Engineer: The target is a peptidyl-prolyl cis-trans isomerase from unclassified Candidatus Saccharibacteria.

Target sequence: MPEFTPVGDVSELQATDKTVGDGQTAAENSNVIVQYIGALASNGIIFDTSLDTDQPAAFNLNEVIPGFRQGIIGMKVGGTRQILIPSDLGYGEQGTTGIPPNSDLVFTVSLLNVSN

Starting binder: MRISDEEFEEIVRLLLEDIEEIPEEYKERLKEELGIEEAEDIPEKLRTYEVNVMYYRDKDGNDFVVFFFYDDDGNFPVVFESYDGKISARLSKI

Predicted starting complex, target first:
């Protein structure tokens, strides 16, 4: 599994474009096709990624954690963005498989297509 | 929709033929999400849904096609994906 450099604590949602796309813009309620890597912010360990199989991932933005949704809104197709997610916009105090309680998250997301 | 009616019918036909290849525990989740008692009813139940189709062709020429099946409330209980000629099914996360 690839690793991210640890980011440390994340106090609020932050999104930084690595590349700005020139296509359609993702909006609230969009269906999206992405490639992504998700890692724990504290130690950079990857907990989920679409790159293991090369198959893109498809999501409806209403069905994902709030931080992932909010971080993707405003991206344009063709773009790549790093999204830092505080735990309360992620999996919260409960966590989930592979994600301890109160984990801040970092994602790198490449937006491949949007359907609004 | 970006694909023709004929392409859509072919994809639905392939989905219906491949239902036997869905893992058994996944079929149980699908029955629960679709509100049906028998796995063999899954194809007929899906025909009553509206579908959104998305398309992406990667740099190597592989096609990725995604079918979001909407229930009457606008939820996506089931998503079908076709990549490189292989079809899979998954439940919506929320």
């Amino acid at each position: 599994m690839p690793e991210f450099t640890p980011v440390g604590d994340v106090s609020e949602l932050q999104a930084t474009d690595k590349t700005v796309g020139d296509g359609q813009t993702a909006a609230e309620n969009s269906n999206v096709i992405v490639q992504y890597i998700g890692a724990l912010a504290s130690n950079g360990i990857i907990f989920d990624t679409s790159l293991d199989t090369d198959q893109p991932a498809a999501f409806n933005l209403n069905e994902v954690i709030p931080g992932f949704r909010q971080g993707i809104i405003g991206m344009k197709v063709g773009g790549t963005r790093q999204i830092l997610i505080p735990s309360d916009l992620g999996y919260g105090e409960q966590g989930t498989t592979g994600i301890p309680p109160n984990s801040d998250l970092v994602f790198t997301v490449s937006l491949l297509n949007v359907s609004n | 929709m970006r694909i023709s009616d004929e392409e859509f019918e072919e994809i639905v036909r392939l989905l219906l033929e491949d239902i036997e290849e869905i893992p058994e525990e996944y079929k149980e989740r699908l029955k629960e999400e679709l509100g049906i008692e028998e796995a063999e009813d899954i194809p007929e139940k899906l025909r009553t849904y509206e579908v959104n189709v998305m398309y992406y062709r990667d740099k190597d020429g592989n096609d990725f096609v995604v079918f979001f099946f909407y229930d009457d409330d606008g939820n996506f209980p089931v998503v079908f994906e076709s990549y490189d000629g292989k079809i899979s099914a998954r439940l919506s996360k929320i």

Analyst: All structures and changes in binding here are predictions, not measurements.

Engineer: What does F76V/S88R do to the binder in the first trial?

Analyst: The modelled interface improves, and both substitutions carry forward. In a binder loop, Val76 keeps the contacts Phe76 made with target Asn60 and Glu63 and adds a backbone hydrogen bond to Glu63. Perhaps the smaller side chain lets the loop settle closer. Arg88, in the fourth strand, just reaches target Gln55, whereas serine had no lasting contact. Either substitution could be responsible.

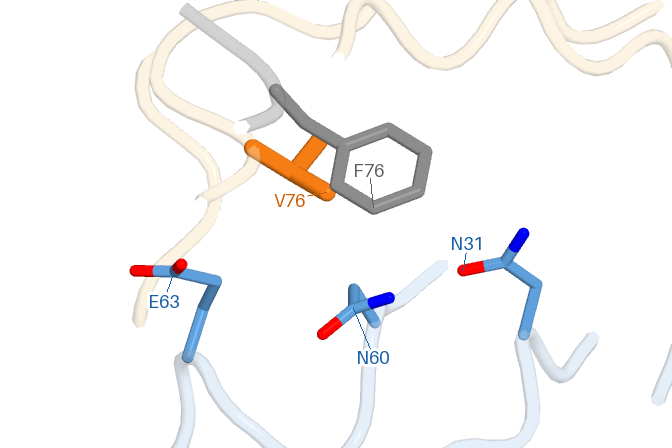
F76V beside target Asn31, Asn60 and Glu63, with the old side chain gray, the new one orange and target residues blue. In every panel, a dashed line is a polar contact in that particular model; some don't hold up in repeat predictions, and the text doesn't count them.

Engineer: Building on that parent sequence, what about E21N/K93N?

Analyst: The modelled interface is essentially unchanged, so the parent sequence stays. Binder position 21, in the first helix, is off the interface. At loop position 93, lysine and asparagine alike only graze target Phe59 and Glu63.

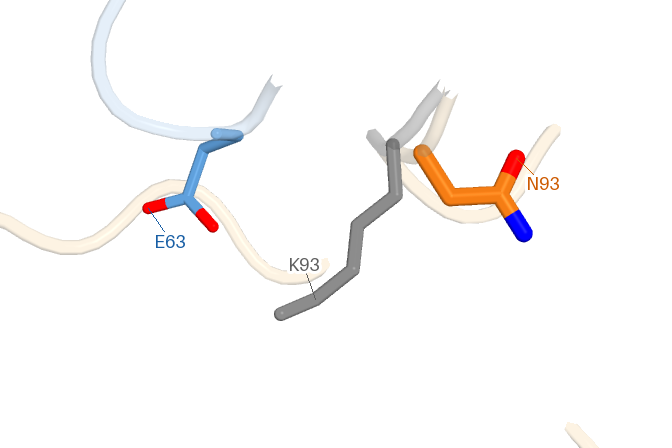
K93N beside target Glu63.

Engineer: And M54K/F68L/R90K/S92D?

Analyst: The modelled interface deteriorates sharply, with no reliable placement of the binder. In the parent sequence, Met54 in the first strand covers target Ile33 and its neighbours, while Phe68 in the second lies against target Asn31, Ala58, Phe59 and Asn60. Binder Arg90 hydrogen-bonds to the target's Ala58 backbone, and Ser92 touches target Glu63. A charge beside isoleucine, a lost ring, a lost guanidinium group or an acid beside glutamate could each hurt.

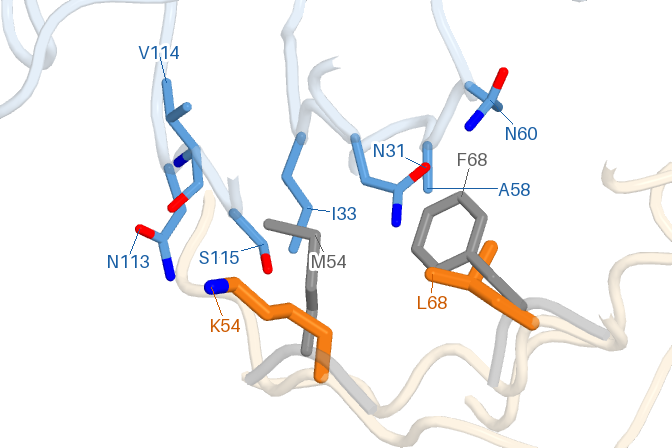
M54K and F68L laid onto the earlier pose, near target Asn31, Ile33, Ala58 and Asn113.

Engineer: How does N52L/F64R/Y83H/K93R fare?

Analyst: A large deterioration leaves the modelled interface without a dependable pose. Leucine cannot make binder Asn52's hydrogen bond to target Asn31. In the second strand, arginine brings charge where Phe64 covered target Ile33 and the stretch from Gln55 to Ala58, a largely nonpolar patch. Histidine also shrinks the third-strand ring that met target Gln55 and Pro56. The individual costs cannot be separated.

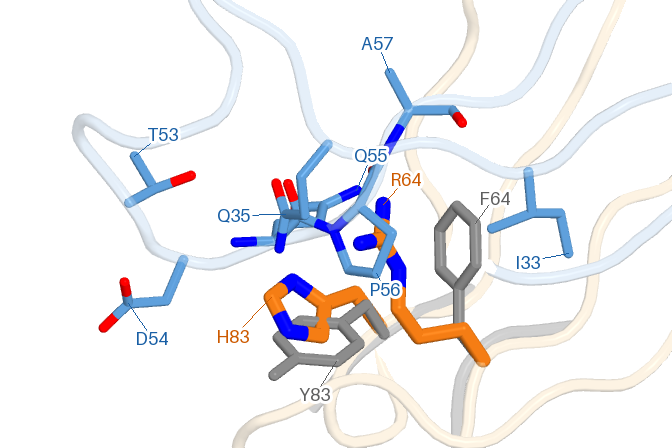
F64R and Y83H laid onto the earlier pose, near target Ile33, Gln55, Pro56 and Ala57.

Engineer: What happens with I11L/I22Y?

Analyst: The modelled interface holds about level, and neither is kept. Binder position 11, in the first helix, and position 22, in a loop, have no persistent contact with the target before or after.

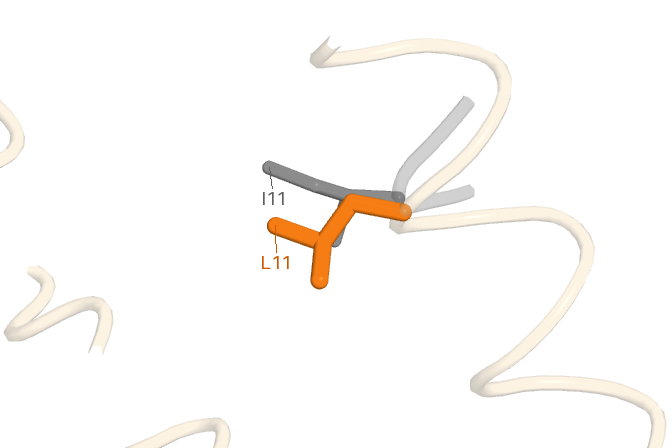
I11L, with no target residue close enough to draw.

Engineer: What follows from Y56R/E81Y?

Analyst: The modelled interface deteriorates greatly, and the binder's position becomes uncertain. Tyr56, in its first strand, rested against target Ile33, Pro56 and Leu112, hydrophobic company that probably suits arginine poorly. Glu81, in its third strand, hydrogen-bonded to target Gln55 and the Ala58 backbone, an arrangement a bulky tyrosine may not reproduce.

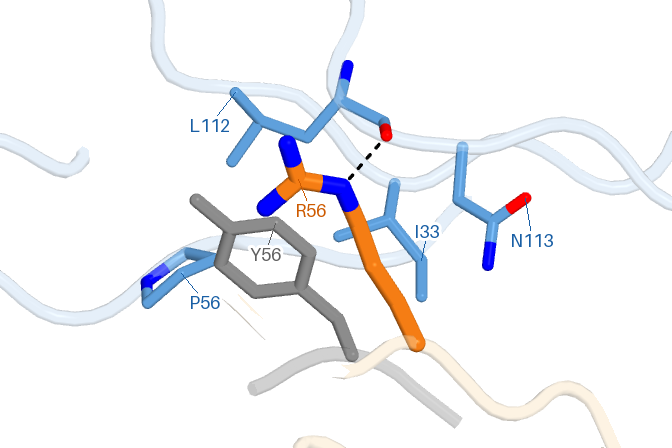
Y56R beside target Ile33, Pro56, Leu112 and Asn113.

Engineer: And F64Q/F68I, both in the binder's second strand?

Analyst: Here the modelled interface deteriorates severely, with no trustworthy pose. The two phenylalanines approached target Ala58 together, Phe64 also covering Ile33 and Pro56, and Phe68 reaching Phe59. Glutamine is polar, and isoleucine, though hydrophobic, lacks a broad flat face. At least one ring seems important.

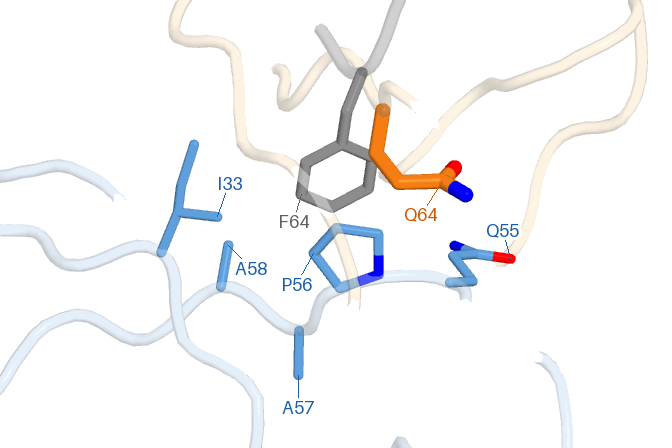
F64Q laid onto the earlier pose, near target Ile33, Pro56 and Ala58.

Engineer: What does F68M/Y70L/R88H/I94V give?

Analyst: It brings a steep deterioration of the modelled interface, and the binder cannot be placed with confidence. Besides losing the Phe68 ring, it loses the Tyr70 hydroxyl that hydrogen-bonded to target Asn31 and Asn60. Its terminal Ile94 sat among target Tyr36, Phe59, Val64 and Phe68, a hydrophobic pocket that valine may fill less well. Binder Arg88 had only marginal contact, making it a less obvious suspect.

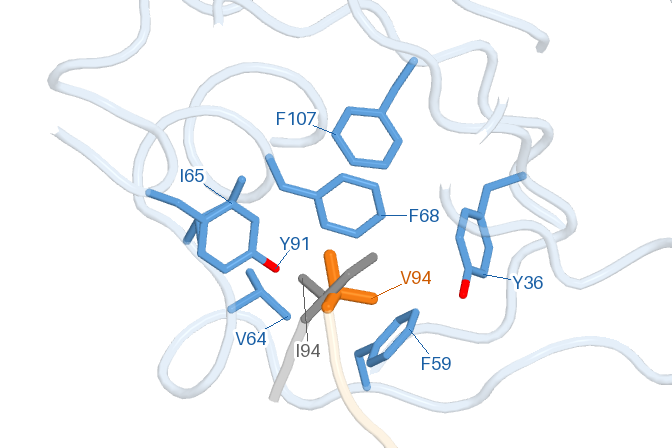
I94V among target Tyr36, Phe59, Val64, Ile65 and Phe68.

Engineer: How about F64S/E81Y?

Analyst: The modelled interface deteriorates drastically, again without a credible pose. Serine is too small to cover target Ile33 and Pro56 as binder Phe64 did, and tyrosine removes Glu81's hydrogen-bonding carboxylate. Both substitutions face the target stretch from Gln55 to Ala58, and neither is tested alone.

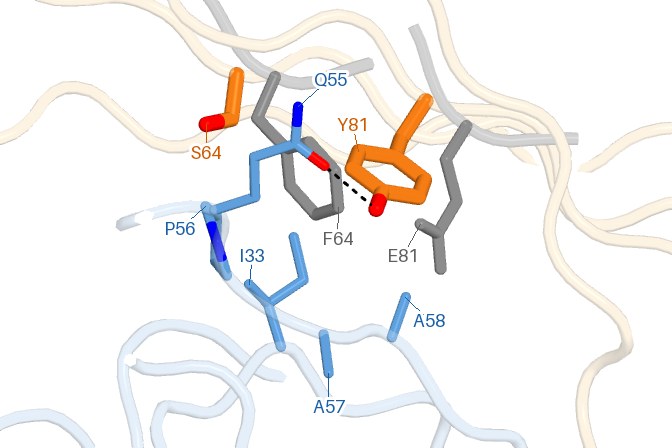
F64S and E81Y beside target Ile33, Gln55, Pro56 and Ala58.

Engineer: What comes of I42L/M54V/Y55H/V66A?

Analyst: This trial improves the modelled interface and becomes the parent sequence. Binder Val54 retains target Ile33, Asn113 and Ser115 from methionine's wider footprint, and valine generally suits a strand. His55 keeps the backbone hydrogen bond to target Asn113, which needs no particular side chain. Ala66 only brushes target Ala58, where valine touched both it and Ile33, and helical position 42 stays off the interface. Binder Glu81 now rests against target Ala58, while Arg90 trades its hydrogen bond there for contact with Ala57. Smaller side chains may let the surfaces reseat, though none can be credited individually.

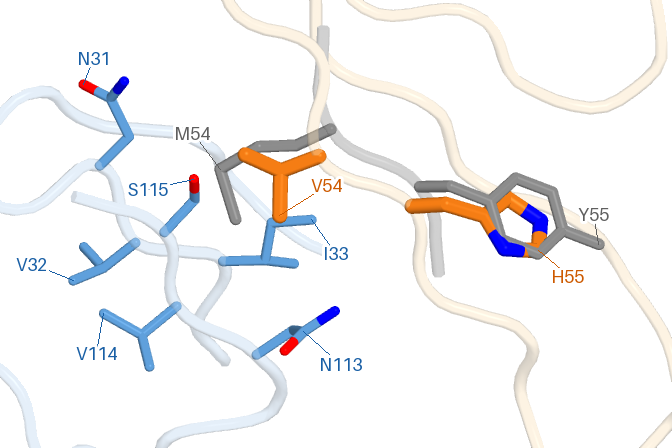
M54V and Y55H beside target Ile33, Asn113 and Ser115.

Engineer: And I22Y/N52D?

Analyst: The modelled interface improves, so both are kept. In the binder's first strand, Asp52 hydrogen-bonds to target Asn31 and Ser115 as asparagine did, and its charge may strengthen those bonds. Tyr22 remains off the interface and made no evident difference alongside I11L. That points toward N52D without isolating it.

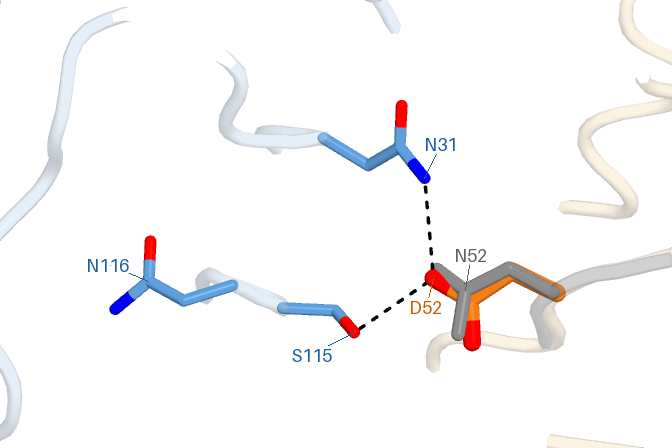
N52D beside target Asn31, Ser115 and Asn116.

Engineer: What about R88V/R90Y in the binder's fourth strand?

Analyst: The modelled interface deteriorates heavily. In this parent sequence, Arg88 hydrogen-bonds to target Gln55 and Arg90 lies along target Ala57 and Phe59. Neither replacement maintains any contact. Binder Ile94 also loses its backbone pairing with target Ile65 and its packing against Ile65 and Phe107, suggesting that this strand helps position the tail.

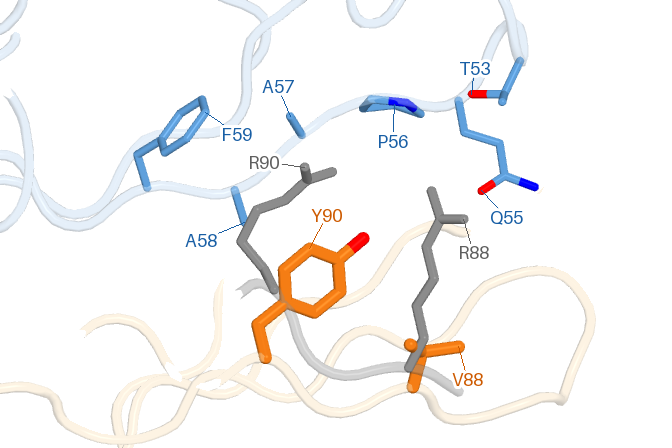
R90Y and R88V near target Gln55, Ala57 and Phe59.

Engineer: How does V54A/F68M turn out?

Analyst: There is a major deterioration in the modelled interface, with no convincing pose. Alanine offers target Ile33 less surface than binder Val54 did, and flexible methionine replaces the rigid ring beside target Ala58 and Phe59. Either could loosen the fit.

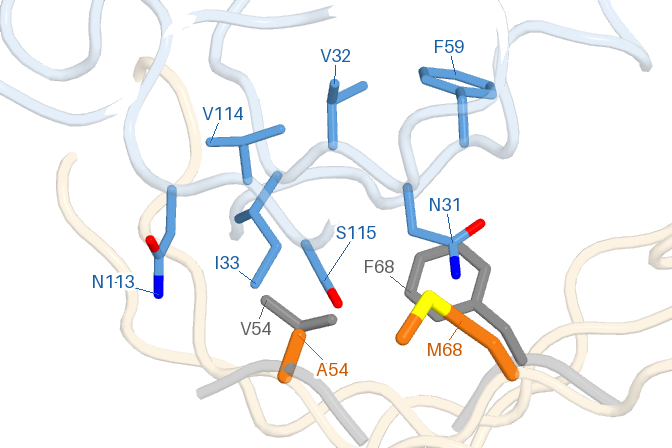
F68M and V54A laid onto the earlier pose, near target Asn31, Ile33, Phe59 and Asn113.

Engineer: And Y56R/F64A/E81V/R88Q?

Analyst: The modelled interface deteriorates so far that the pose is unresolved. The binder gives up both rings over target Ile33 and Pro56, along with Glu81's hydrogen bond to the target's Ala58 backbone. Glutamine could still bond to target Gln55 as Arg88 did, but its own effect is hidden among the others.

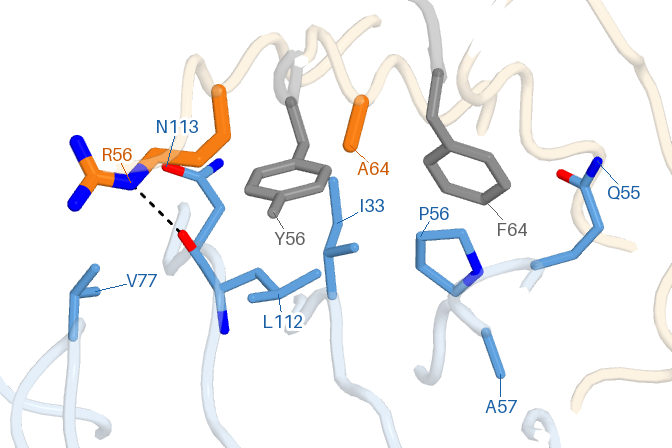
Y56R and F64A beside target Ile33, Pro56, Ala57 and Leu112.

Engineer: What is the result of Y83N/R88Y?

Analyst: The modelled interface deteriorates by a wide margin. Binder Tyr83 lay against target Gln55 and Arg88 hydrogen-bonded to it, but both replacements scarcely reach it. Further along, binder Arg90 loses target Ala57 and Ile94 loses target Ile65. Loosening this edge may unsettle the tail.

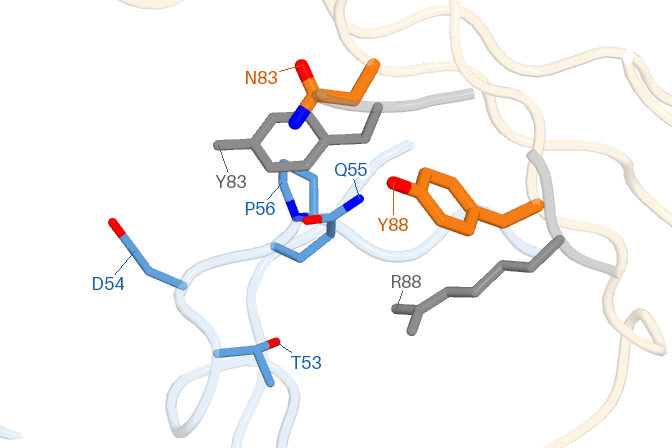
Y83N and R88Y near target Thr53, Asp54, Gln55 and Pro56.

Engineer: And E81T/R90G?

Analyst: The modelled interface plainly deteriorates. Threonine appears too short for binder Glu81's hydrogen bond to the target's Ala58 backbone and only skims that residue. Glycine has no side chain to replace Arg90 against target Ala57 and Phe59, and may also make the strand less stable.

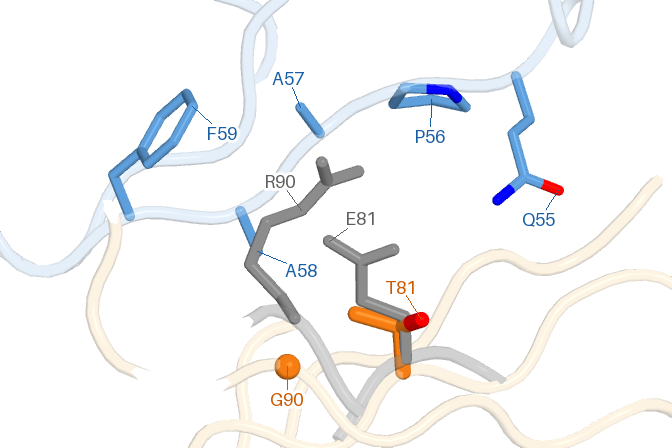
E81T and R90G near target Gln55, Ala57, Ala58 and Phe59.

Engineer: What does I11L/E33K do?

Analyst: It improves the modelled interface, and both join the parent sequence. The positions lie in the binder's first and second helices, with no sustained target contact before or after, so contacts do not explain the gain. The charge reversal might complement this acidic target, but that is conjecture.

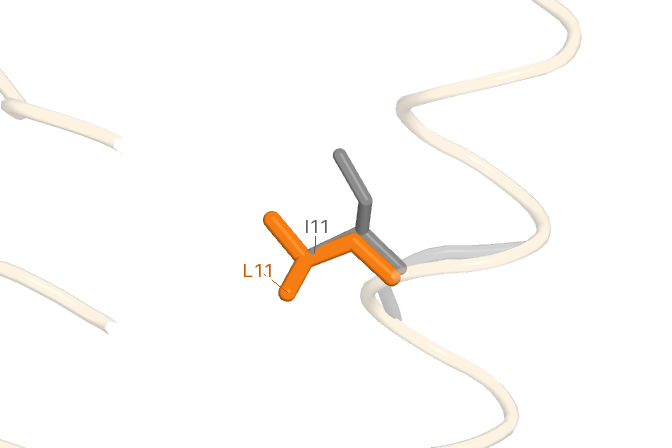
I11L, with no target residue near enough to be shown.

Engineer: How about Y56F/R88T?

Analyst: The modelled interface stays much the same, and the parent sequence is retained. Binder Phe56 meets target Ile33, Pro56 and Leu112 just as tyrosine did, suggesting that the hydroxyl is dispensable. Arg88 only grazes target Gln55 in this parent sequence, and threonine does likewise, so arginine there seems optional.

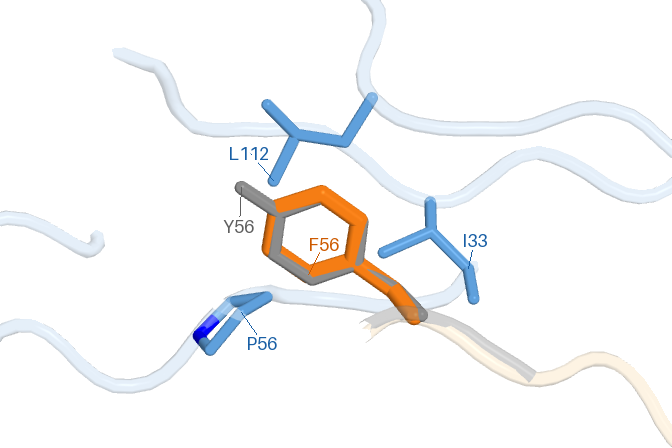
Y56F beside target Ile33, Pro56 and Leu112.

Engineer: And E81W/I94T?

Analyst: The modelled interface deteriorates, and neither is kept. Binder Trp81 still hydrogen-bonds to target Gln55 but loses glutamate's hold on Ala58. Ile94 nestled among target Tyr36, Phe59, Ile65, Phe68 and Phe107, pairing with the Ile65 backbone, whereas Thr94 merely brushes Glu63. That pocket probably disfavors a smaller, polar residue. Binder Lys93 also loses its backbone hydrogen bond to target Tyr91, although Arg90 regains its bond to the Ala58 backbone.

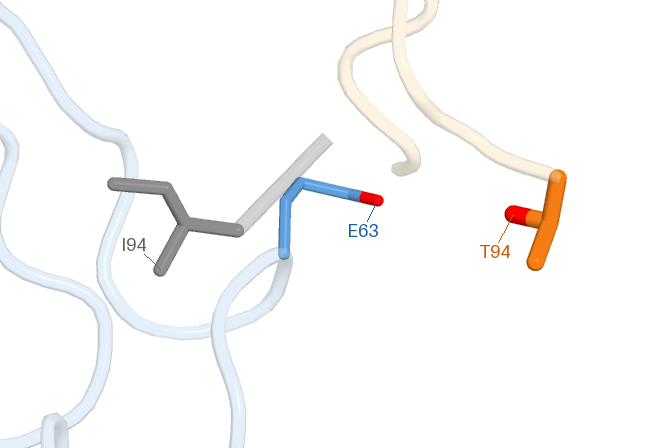
I94T near target Glu63, with the old binder laid onto the new pose.

Engineer: Which design is best overall?

Analyst: The one reached with I11L/E33K, which also carries F76V/S88R, I42L/M54V/Y55H/V66A and I22Y/N52D. Its modelled interface is greatly improved over the start and is predicted with confidence.

Final binder: MRISDEEFEELVRLLLEDIEEYPEEYKERLKEKLGIEEAEDLPEKLRTYEVDVVHYRDKDGNDFVAFFFYDDDGNVPVVFESYDGKIRARLSKI

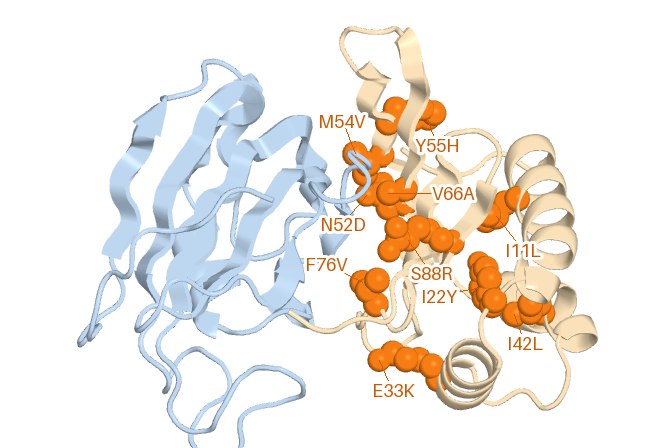
The whole final complex, with the target pale blue, the binder pale orange and side chains that differ from the start as orange spheres.

Engineer: What does this target want from a binder?

Analyst: The predictions favor hydrophobic cover from the binder's strands, though grouped substitutions make each position's role an inference. That means tyrosine or phenylalanine at 56 and phenylalanine at 64 over target Ile33 and Pro56, with Val54 alongside, and Phe68 against target Ala58 and Phe59. At the tail, they favor Ile94 in the pocket lined by target Tyr36, Phe59, Ile65, Phe68 and Phe107.

Around these, they favor hydrogen-bonding side chains: Asp52 for target Asn31 and Ser115, Tyr70 for Asn31 and Asn60, and Glu81 for Gln55 and the Ala58 backbone. Binder Tyr83 supplies a ring against target Gln55, and Arg90 a long side chain along Ala57 and Phe59. Binder His55 and Val76 add backbone hydrogen bonds to target Asn113 and Glu63.

The predictions disfavor charge over the hydrophobic patch, loss of the rings at binder positions 64 and 68, replacement of Glu81 or Arg90, and a smaller or polar residue at 94.